Redesigning a two-helix face against the RlpA transglycosylase

Target, endolytic peptidoglycan transglycosylase RlpA from Nitrobacteraceae (possibly one domain of it): MRAAITRLSLVAAMLACEAAEAKPARKPLTSGYGVVSYYSHGNRVASGRRFDPHGMTAAHRWLPFGSRVRITRGRHSIVVIINDRGPFVRGRLFDLSLGAARAIGITTSGVANIHYEVLR
Starting binder, a minibinder of 85 residues: SEEEQLLLFHMRNYEYLQPKYLARYEELERRVEEVGGENGDFEDEETRRLWEQLTEDYLAIAETLEEQQAFYESLAAQLAEVRAQ

A model of the two together, with the target as the first chain:
């Protein structure tokens, strides 16, 4: 059985496909509003990979690792890859990497209300 | 199709996770009731703090269950659309 290899290959393929796509051609899997914060340090993320604070990644309570989520705040829009778990605080949906937080402009406020779309 | 497989993948993930989250929710509900003081009176501050923490955990799990269910409903609607084509 090659289930573990298949799962890793699917994640790699999804990441490669996202990098190649300019915009989604279809309706998101779901969307909504919520609060995000960010974090800038740690050694490893829950997926087992080394934490890269400059990447475009985020933590989520239960979305599969490798999920792609578009996050929009005002005129700023980014796509993050889920590679970590949490936050486990009521009312917070995602914790962004520092790179993602800088790109969406929340490093001074520390938290923000955003619109999200789960793409893949 | 590729789209159908993506939708089914997420729906199966929900089916795997939902019973685990529901069990935790029910456990927390029972513990909040067991620890809760009559009319809000607690024996001591340690018990009050435990009740407050259990209550916050309970509300966070409830929020998560709602989000998972809304996601599942969206996936199911999209699957029906794909299959109707």
């Amino acid at each position: 059985m090659r289930a573990a290899i298949t799962r890793l290959s699917l994640v790699a393929a999804m990441l490669a496909c996202e990098a190649a796509e300019a915009k989604p051609a279809r309706k998101p899997l779901t969307s909504g509003y919520g609060v995000v914060s960010y974090y800038s340090h740690g050694n490893r993320v829950a997926s087992g990979r080394r934490f890269d604070p400059h990447g475009m990644t985020a933590a989520h309570r239960w979305l599969p690792f490798g999920s792609r989520v578009r996050i929009t705040r005002g005129r700023h829009s980014i796509v993050v890859i889920i590679n970590d778990r949490g936050p486990f605080v009521r009312g917070r949906l995602f914790d962004l990497s520092l790179g993602a937080a800088r790109a969406i402009g929340i490093t001074t406020s520390g938290v923000a209300n955003i619109h999200y779309e789960v793409l893949r | 199709s590729e789209e159908e497989q993506l939708l089914l993948f997420h729906m199966r993930n929900y089916e795997y996770l939902q019973p685990k989250y529901l069990a935790r929710y029910e456990e927390l509900e029972r513990r909040v009731e067991e620890v809760g003081g009559e009319n809000g009176d607690f024996e001591d501050e340690e018990t009050r703090r435990l009740w407050e923490q259990l209550t916050e955990d309970y509300l966070a799990i409830a929020e998560t269950l709602e989000e998972q269910q809304a996601f599942y409903e969206s996936l199911a609607a999209q699957l029906a659309e794909v299959r109707a084509q």

RlpA-family enzymes cut the glycan strands of the bacterial cell wall. Nothing here was measured in a lab: the structures are models, and each effect was called from how a structure prediction model scored the interface.

The starting binder laid two helices on the target. Target residues Leu29, Thr30, Trp62, Leu63 and Pro64 formed a largely nonpolar surface, ringed by the positive charges of Arg26, Arg61, Arg90 and Arg120. In helix 1, binder Leu6, Phe9 and His10 covered Leu29, Pro64 and Arg120. In helix 2, Phe71 sat on the nonpolar surface, Glu56 and Glu63 paired with target arginines, and Gln78 hydrogen-bonded to the target backbone. Each round below combined several replacements and was compared with the parent sequence, the best design so far.

The first round changed glutamate 3 to glutamine, histidine 10 to methionine, tyrosine 21 to glutamine and glutamine 78 to leucine. The set is predicted to bind far worse, and the parent sequence stayed. His10 had rested on target Leu29 and Pro64, and Gln78 had hydrogen-bonded to the backbone of Pro28 and Leu29; Glu3 and Tyr21 made only slight contact. The variant had no reliable modelled placement, so new contacts could not be compared. Leucine's inability to replace Gln78's hydrogen bonds may have contributed.

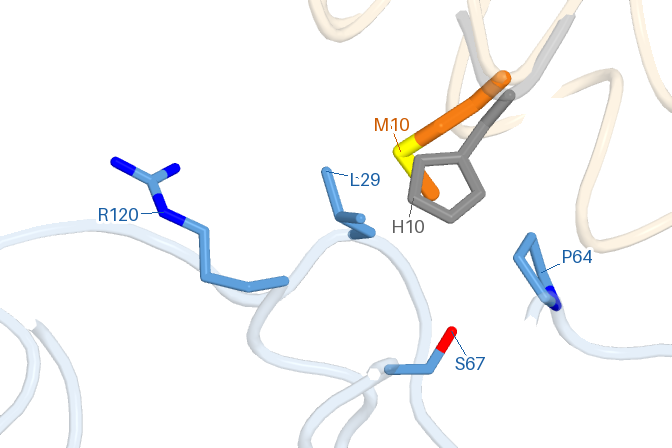
Histidine 10 to methionine, with the old side chain gray, the new one orange and target residues Leu29, Pro64, Ser67 and Arg120 blue; the variant is laid onto the earlier pose. In every panel, a dashed line is a polar contact in that particular model; the text follows the consensus of the predictions, so the two can differ.

The next round took leucine 6 to glutamine, phenylalanine 9 to leucine, threonine 64 to serine and phenylalanine 71 to isoleucine. Together they are predicted to be strongly harmful, so the parent sequence was kept. Leu6 had covered target Leu29 and Arg120, Phe9 had met Pro64, Thr64 had hydrogen-bonded to Arg61, and Phe71 had spanned Leu29, Thr30, Trp62 and Leu63. The model lost its confident placement. A likely factor is the loss of nonpolar and aromatic surface, though the round cannot say at which position.

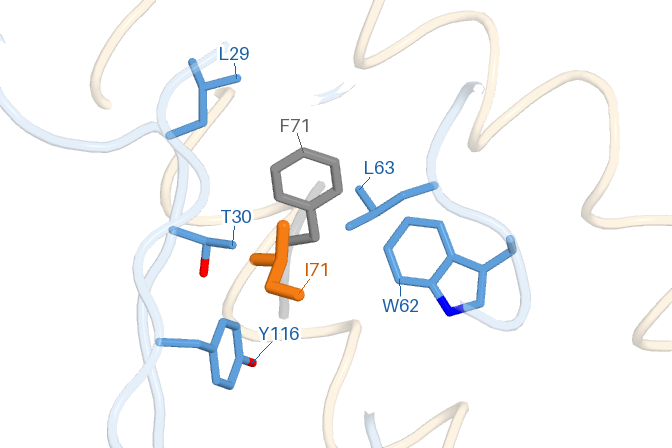
Phenylalanine 71 to isoleucine near target Leu29, Thr30, Trp62, Leu63 and Tyr116, laid onto the earlier pose.

Another round combined glutamate 3 to aspartate, glutamine 5 to arginine and asparagine 13 to valine. It ranks far worse, and the parent sequence stood. The old contacts were small: Glu3 grazed target Arg26, Asn13 grazed Trp62 and Pro64, and Gln5 had no steady partner. They do not explain so large a drop, and no dependable new pose was available to help. Adding positive charge against an arginine-rich target may have been unfavorable.

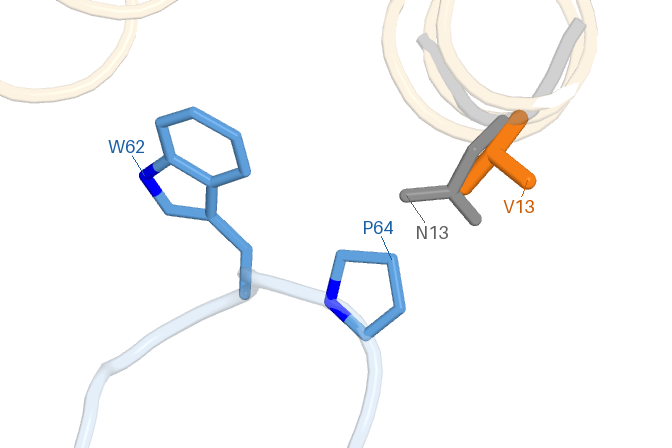
Asparagine 13 to valine near target Trp62 and Pro64, laid onto the earlier pose.

Then came phenylalanine 9 to tyrosine, histidine 10 to tyrosine and glutamine 18 to tyrosine. The modelled interface improves, and this design became the parent sequence. Tyr10 kept His10's contacts with target Leu29 and Pro64, reached Val118 and hydrogen-bonded to Ser67. Tyr9 stayed on Pro64, while Tyr18 had no steady contact. Elsewhere, Glu3 formed a salt bridge with Arg120 and Asn13 hydrogen-bonded to the backbone of Trp62, but Ser74 and Leu75 let go of Leu29. Tyrosine 10's larger ring and polar hydroxyl plausibly helped, though the three changes were not separated.

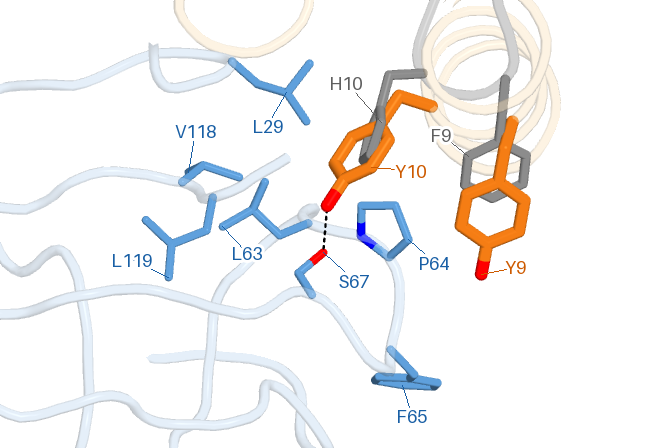
Histidine 10 to tyrosine and phenylalanine 9 to tyrosine, with target Leu29, Leu63, Pro64, Phe65, Ser67, Val118 and Leu119.

On this new parent sequence, glutamate 3 to aspartate, asparagine 13 to valine and glutamate 26 to glutamine were tried. The trio is expected to hurt binding, and it was not carried forward. Asp3 bridged both target Arg26 and Arg120, and residue 26 touched nothing before or after. Val13 stayed on Pro64 but lost Asn13's hydrogen bond to the backbone of Trp62, which a nonpolar side chain cannot make; that may be part of the cost. Glu67 also lost its salt bridge with Arg61, even as Ser74 and Leu75 regained Leu29.

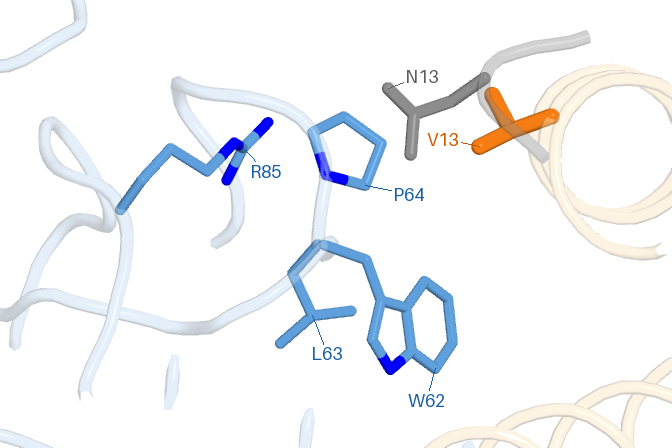
Asparagine 13 to valine beside target Trp62, Leu63, Pro64 and Arg85.

The following round joined tyrosine 21 to isoleucine, alanine 60 to proline, glutamine 68 to methionine and phenylalanine 71 to tyrosine. It is predicted to bind far worse, leaving the parent sequence in place. Tyr21 had packed against target Arg61 and hydrogen-bonded to its backbone; Ile21 had no steady contact. Pro60 touched more of the target than Ala60 had, Met68 remained on Trp62, and Tyr71 gave up Leu29. Salt bridges from Glu56 to Arg90 and from Glu67 to Arg61 also disappeared. The loss of Tyr21's polar and aromatic contacts is a plausible contributor.

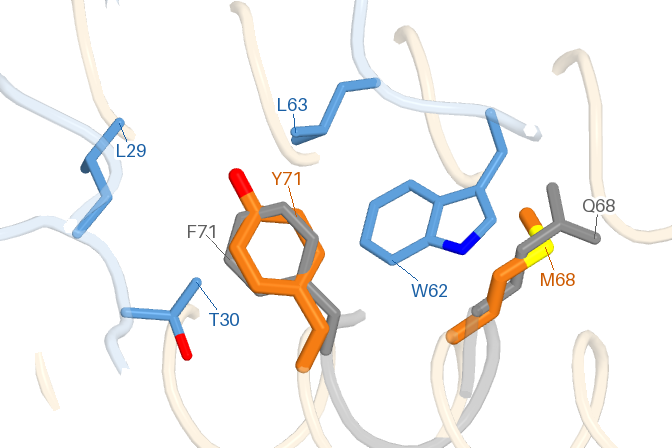
Phenylalanine 71 to tyrosine and glutamine 68 to methionine around target Leu29, Thr30, Trp62 and Leu63.

Leucine 6 to valine, glutamate 56 to arginine, glutamate 63 to leucine and glutamine 68 to arginine made up the next set. It ranks far worse than the parent sequence, which remained. Glu56 had paired with target Arg90, Glu63 had paired with Arg61 and hydrogen-bonded to the backbone of Gly91, Leu6 had covered Leu29 and Arg120, and Gln68 had lain on Trp62. No trustworthy placement of the variant emerged. Swapping negative for positive charge near Arg90 probably invited repulsion.

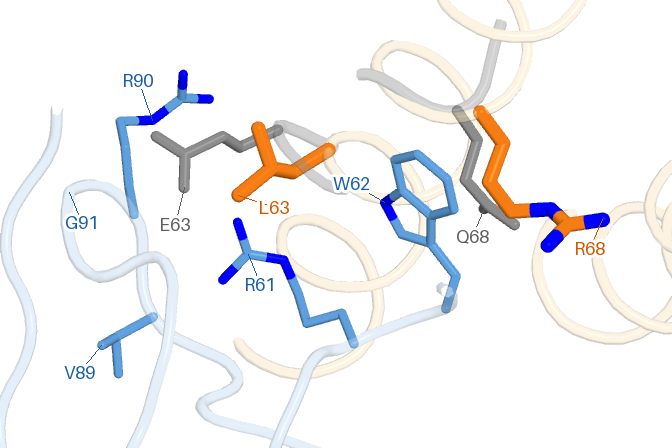
Glutamate 63 to leucine and glutamine 68 to arginine near target Arg61, Trp62, Val89, Arg90 and Gly91, laid onto the earlier pose.

A further round paired glutamate 3 to aspartate with leucine 6 to phenylalanine and leucine 17 to isoleucine. The modelled interface deteriorates badly, and the parent sequence held. Asp3 again bridged target Arg26 and Arg120, and Ile17 stayed on Trp62 as Leu17 had. Phe6 kept Arg120 but left Leu29, Asn13 lost its hydrogen bond to the backbone of Trp62, and Thr64 no longer packed on Arg61. These losses seem too modest to account for the size of the drop.

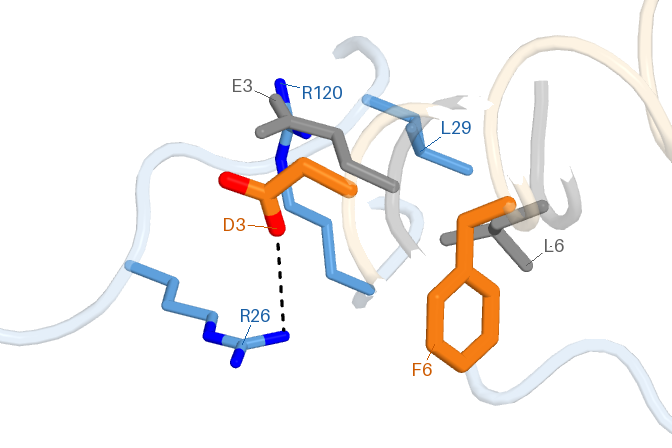
Leucine 6 to phenylalanine and glutamate 3 to aspartate, with target Arg26, Leu29 and Arg120.

Glutamate 3 to aspartate returned, now with leucine 17 to methionine, asparagine 39 to serine and glutamine 68 to glycine. This combination is predicted to bind better and became the parent sequence. Asp3 bridged target Arg26 and Arg120, Met17 stayed on Trp62, and loop residue 39 remained clear of the target. Gly68 only grazed Trp62, where Gln68 had packed, but Tyr14 and Tyr21 now covered that tryptophan and Tyr10 reached Leu63. Glu63 lost its polar contacts with Arg61 and Gly91, and Thr64 its hydrogen bond to Arg61. The added aromatic contact on Trp62 may have outweighed those losses.

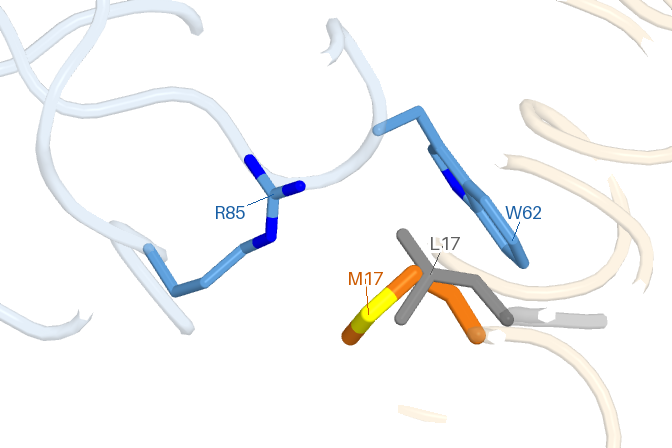
Leucine 17 to methionine near target Trp62 and Arg85.

From there, aspartate 3 went to tyrosine, threonine 64 to tyrosine and phenylalanine 71 to leucine. The set is predicted to be harmless, with no clear change, and the parent sequence was retained. Tyr3 gave up the salt bridges to target Arg26 and Arg120 but packed on Arg120 and Leu29. Tyr64 gained Phe88 and hydrogen bonds to the backbone of Val89 and Arg90, while losing its packing on Trp62. Leu71 kept Thr30 and lost Leu63. New nonpolar and polar contacts may simply have offset the lost ones.

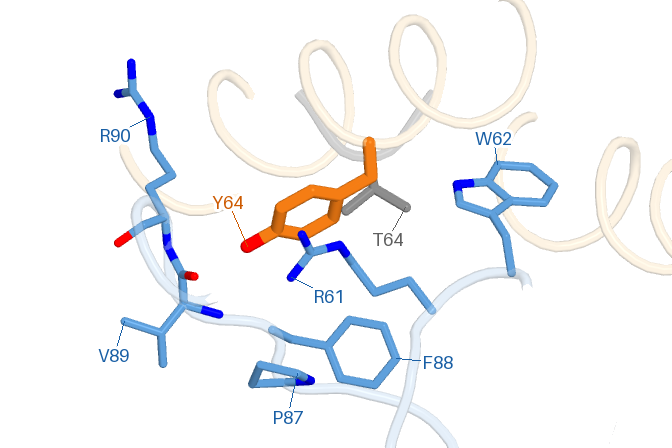
Threonine 64 to tyrosine among target Arg61, Trp62, Pro87, Phe88, Val89 and Arg90.

Next, methionine 17 became arginine, alanine 60 serine, glutamate 63 glutamine and phenylalanine 71 tyrosine. This version ranks about level with the parent sequence, which was not replaced. Arg17 still lay on target Trp62 but came close to Arg85, a like charge. Ser60 hydrogen-bonded to the backbone of Phe88, Gln63 stayed on Arg90, and Tyr71 exchanged Thr30 for Trp62 while keeping Leu63. Asn13 lost its hydrogen bond to Trp62's backbone. The unfavorable charge may have been balanced by the new contacts.

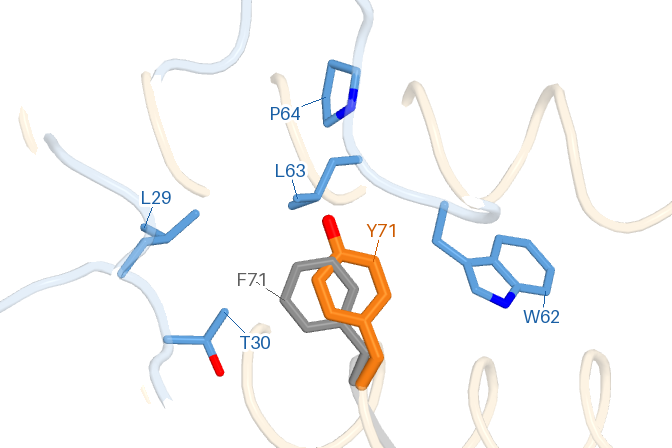
Phenylalanine 71 to tyrosine by target Leu29, Thr30, Trp62, Leu63 and Pro64.

Leucine 7 to methionine, asparagine 13 to aspartate and tyrosine 21 to aspartate followed. They are predicted to be severely harmful as a group, and the parent sequence stayed. Tyr21 had packed on target Arg61, Trp62 and Phe88 and hydrogen-bonded to the backbone of Arg61; Asp21 had no steady contact. Asp13 kept Pro64 but lost the hydrogen bond to Trp62's backbone, and Met7 made only slight contact. The binder shifted, pulling Tyr14 and Met17 off Trp62. Aspartate's lack of an aromatic ring at position 21 probably mattered, although Asn13 changed too.

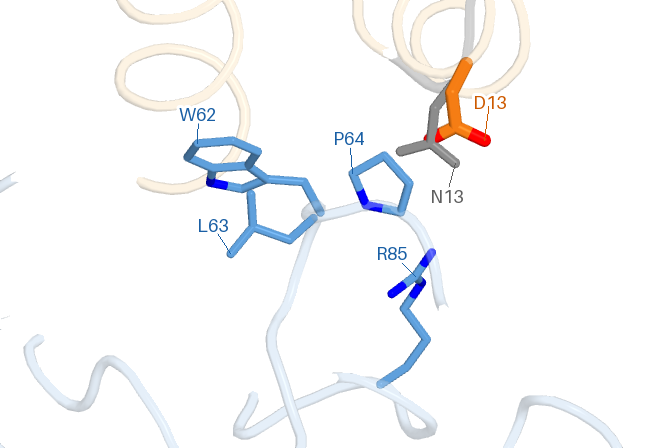
Asparagine 13 to aspartate near target Trp62, Leu63, Pro64 and Arg85.

The round after that held arginine 24 to proline, glutamate 67 to arginine and glutamine 78 to arginine. It is expected to hurt binding greatly, so the parent sequence was unchanged. Glu67 had formed a salt bridge with target Arg61; Arg67 instead hydrogen-bonded to the backbone of Tyr33 and packed on Trp62 and Leu93. Arg78 lost Gln78's hydrogen bonds to Arg120 and the backbone of Leu29, and sat near the like charges of Lys27 and Arg120. Pro24 left Phe88. Added positive charge in a positive neighborhood is a reasonable partial explanation.

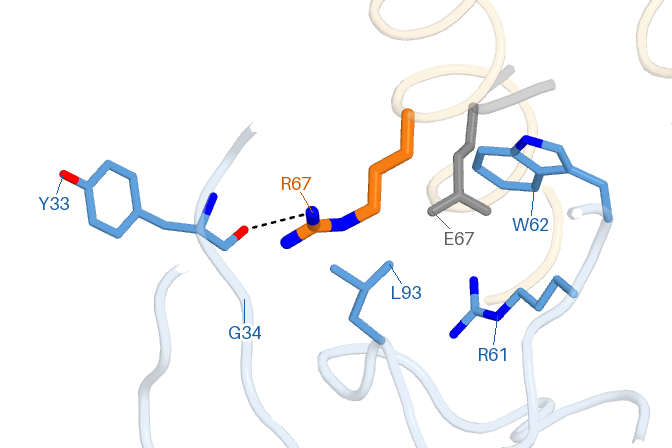
Glutamate 67 to arginine with target Tyr33, Gly34, Arg61, Trp62 and Leu93.

Tyrosine 10 to glycine, tyrosine 14 to phenylalanine, glutamate 56 to serine and glutamine 78 to glutamate were then combined. The result ranks worse, and the parent sequence was kept. Tyr10 had packed on target Leu29, Leu63, Pro64 and Val118 and hydrogen-bonded to Ser67; Gly10 merely brushed Pro64. Phe14 still covered Trp62. Ser56 lost the salt bridge with Arg90, while Glu78 gained one with Arg120 but gave up the backbone of Leu29. Removing the whole side chain at position 10 likely cost contact, but Ser56 may have added to the loss.

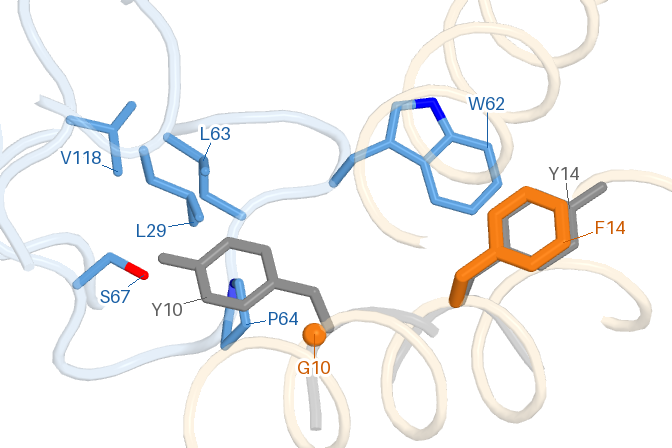
Tyrosine 10 to glycine and tyrosine 14 to phenylalanine, with target Leu29, Trp62, Leu63, Pro64, Ser67 and Val118.

Another set contained tyrosine 21 to asparagine, alanine 60 to glycine, leucine 65 to asparagine and phenylalanine 71 to tyrosine. It is predicted to bind far worse, and the parent sequence remained. Tyr21 had held target Arg61, Trp62 and Phe88, and Phe71 had packed on Thr30 and Leu63; Ala60 and Leu65 made only slight contact. With no confident complex to inspect, the cause stays open. Asparagine's lack of an aromatic ring at position 21 may have contributed.

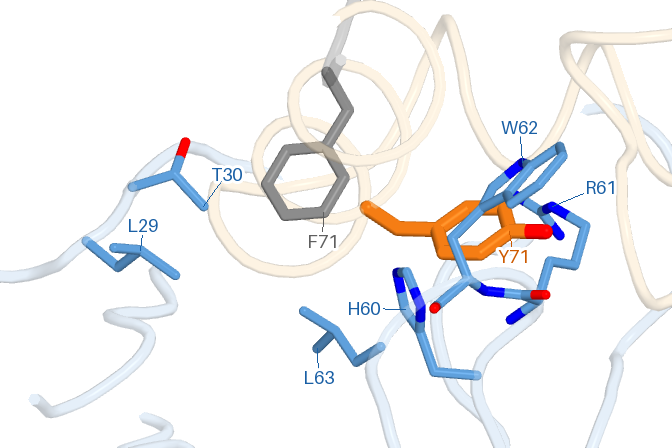
Phenylalanine 71 to tyrosine near target Leu29, Thr30, His60, Arg61, Trp62 and Leu63, laid onto the earlier pose.

Aspartate 3 to asparagine, leucine 6 to glutamate, glycine 68 to glutamate and phenylalanine 71 to tyrosine formed the next round. The modelled interface deteriorates sharply, and the parent sequence was not displaced. Neutral Asn3 lost the salt bridges with target Arg26 and Arg120, and Glu6 only skimmed Arg120, where Leu6 had packed. Glu68 lay on Trp62, and Tyr71 traded Leu63 for that same tryptophan. The binder also shifted, costing Tyr10 its contacts with Leu63, Ser67 and Val118. That shift may account for much of the drop, but its trigger is unclear.

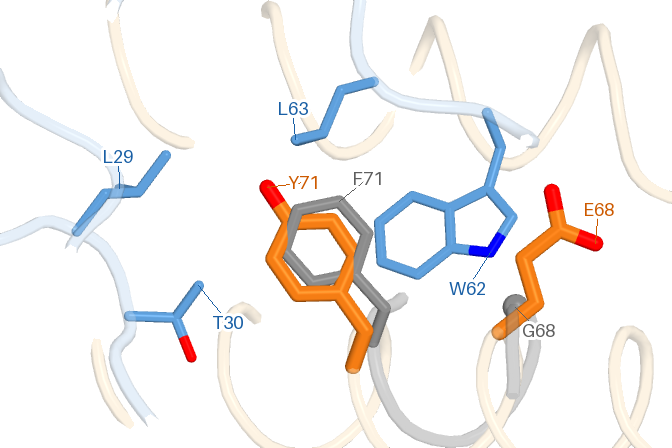
Phenylalanine 71 to tyrosine and glycine 68 to glutamate around target Leu29, Thr30, Trp62 and Leu63.

The best design was therefore the parent sequence made by glutamate 3 to aspartate, leucine 17 to methionine, asparagine 39 to serine and glutamine 68 to glycine, on top of the tyrosines at 9, 10 and 18. It is predicted to bind far better than the starting binder.

Best design: SEDEQLLLYYMRNYEYMYPKYLARYEELERRVEEVGGESGDFEDEETRRLWEQLTEDYLAIAETLEEGQAFYESLAAQLAEVRAQ

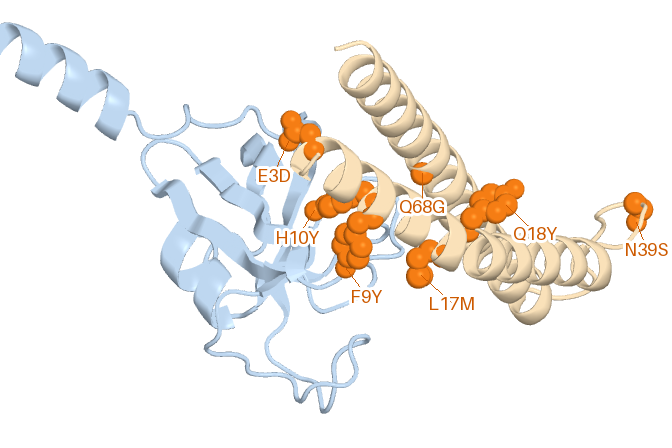
The whole final complex, target pale blue and binder pale orange, with the side chains that differ from the start as orange spheres.

For this target, the predictions favor a binder whose first helix presents aromatic side chains with some polarity. Tyr10 suits the pocket of Leu29, Leu63, Pro64, Ser67 and Val118, and Tyr21 suits Arg61, Trp62 and Phe88. Every round that replaced Tyr21 fell far behind, though always with other changes present. Leu6 is also best kept, since every round that altered it did badly, again in company. Asn13 looks useful for its hydrogen bond to Trp62's backbone, but one round lost that bond without a clear penalty.

In the second helix, the models favor acids at 56 and 67 facing Arg90 and Arg61, and glutamine at 78, where leucine, arginine and glutamate all appeared in poorer sets. Glutamate 63 seems less strict, as glutamine was tolerated in one combination. Position 71 calls for a sizable, mainly nonpolar side chain, but its results were mixed. Position 3 can carry an acid toward Arg26 and Arg120, yet aspartate appeared in both better and worse sets, and tyrosine was tolerated once. Positions 17 and 68 need no single side chain: methionine and glycine were in the best design, and arginine at 17 was tolerated.

What to avoid, on these predictions, is stripping the aromatic ring from position 21 or the side chain from position 10, and adding positive charge near the target's arginines. Arginine 17 shows that the last rule has exceptions, and because replacements were tested in groups, all of these remain leanings rather than proven effects.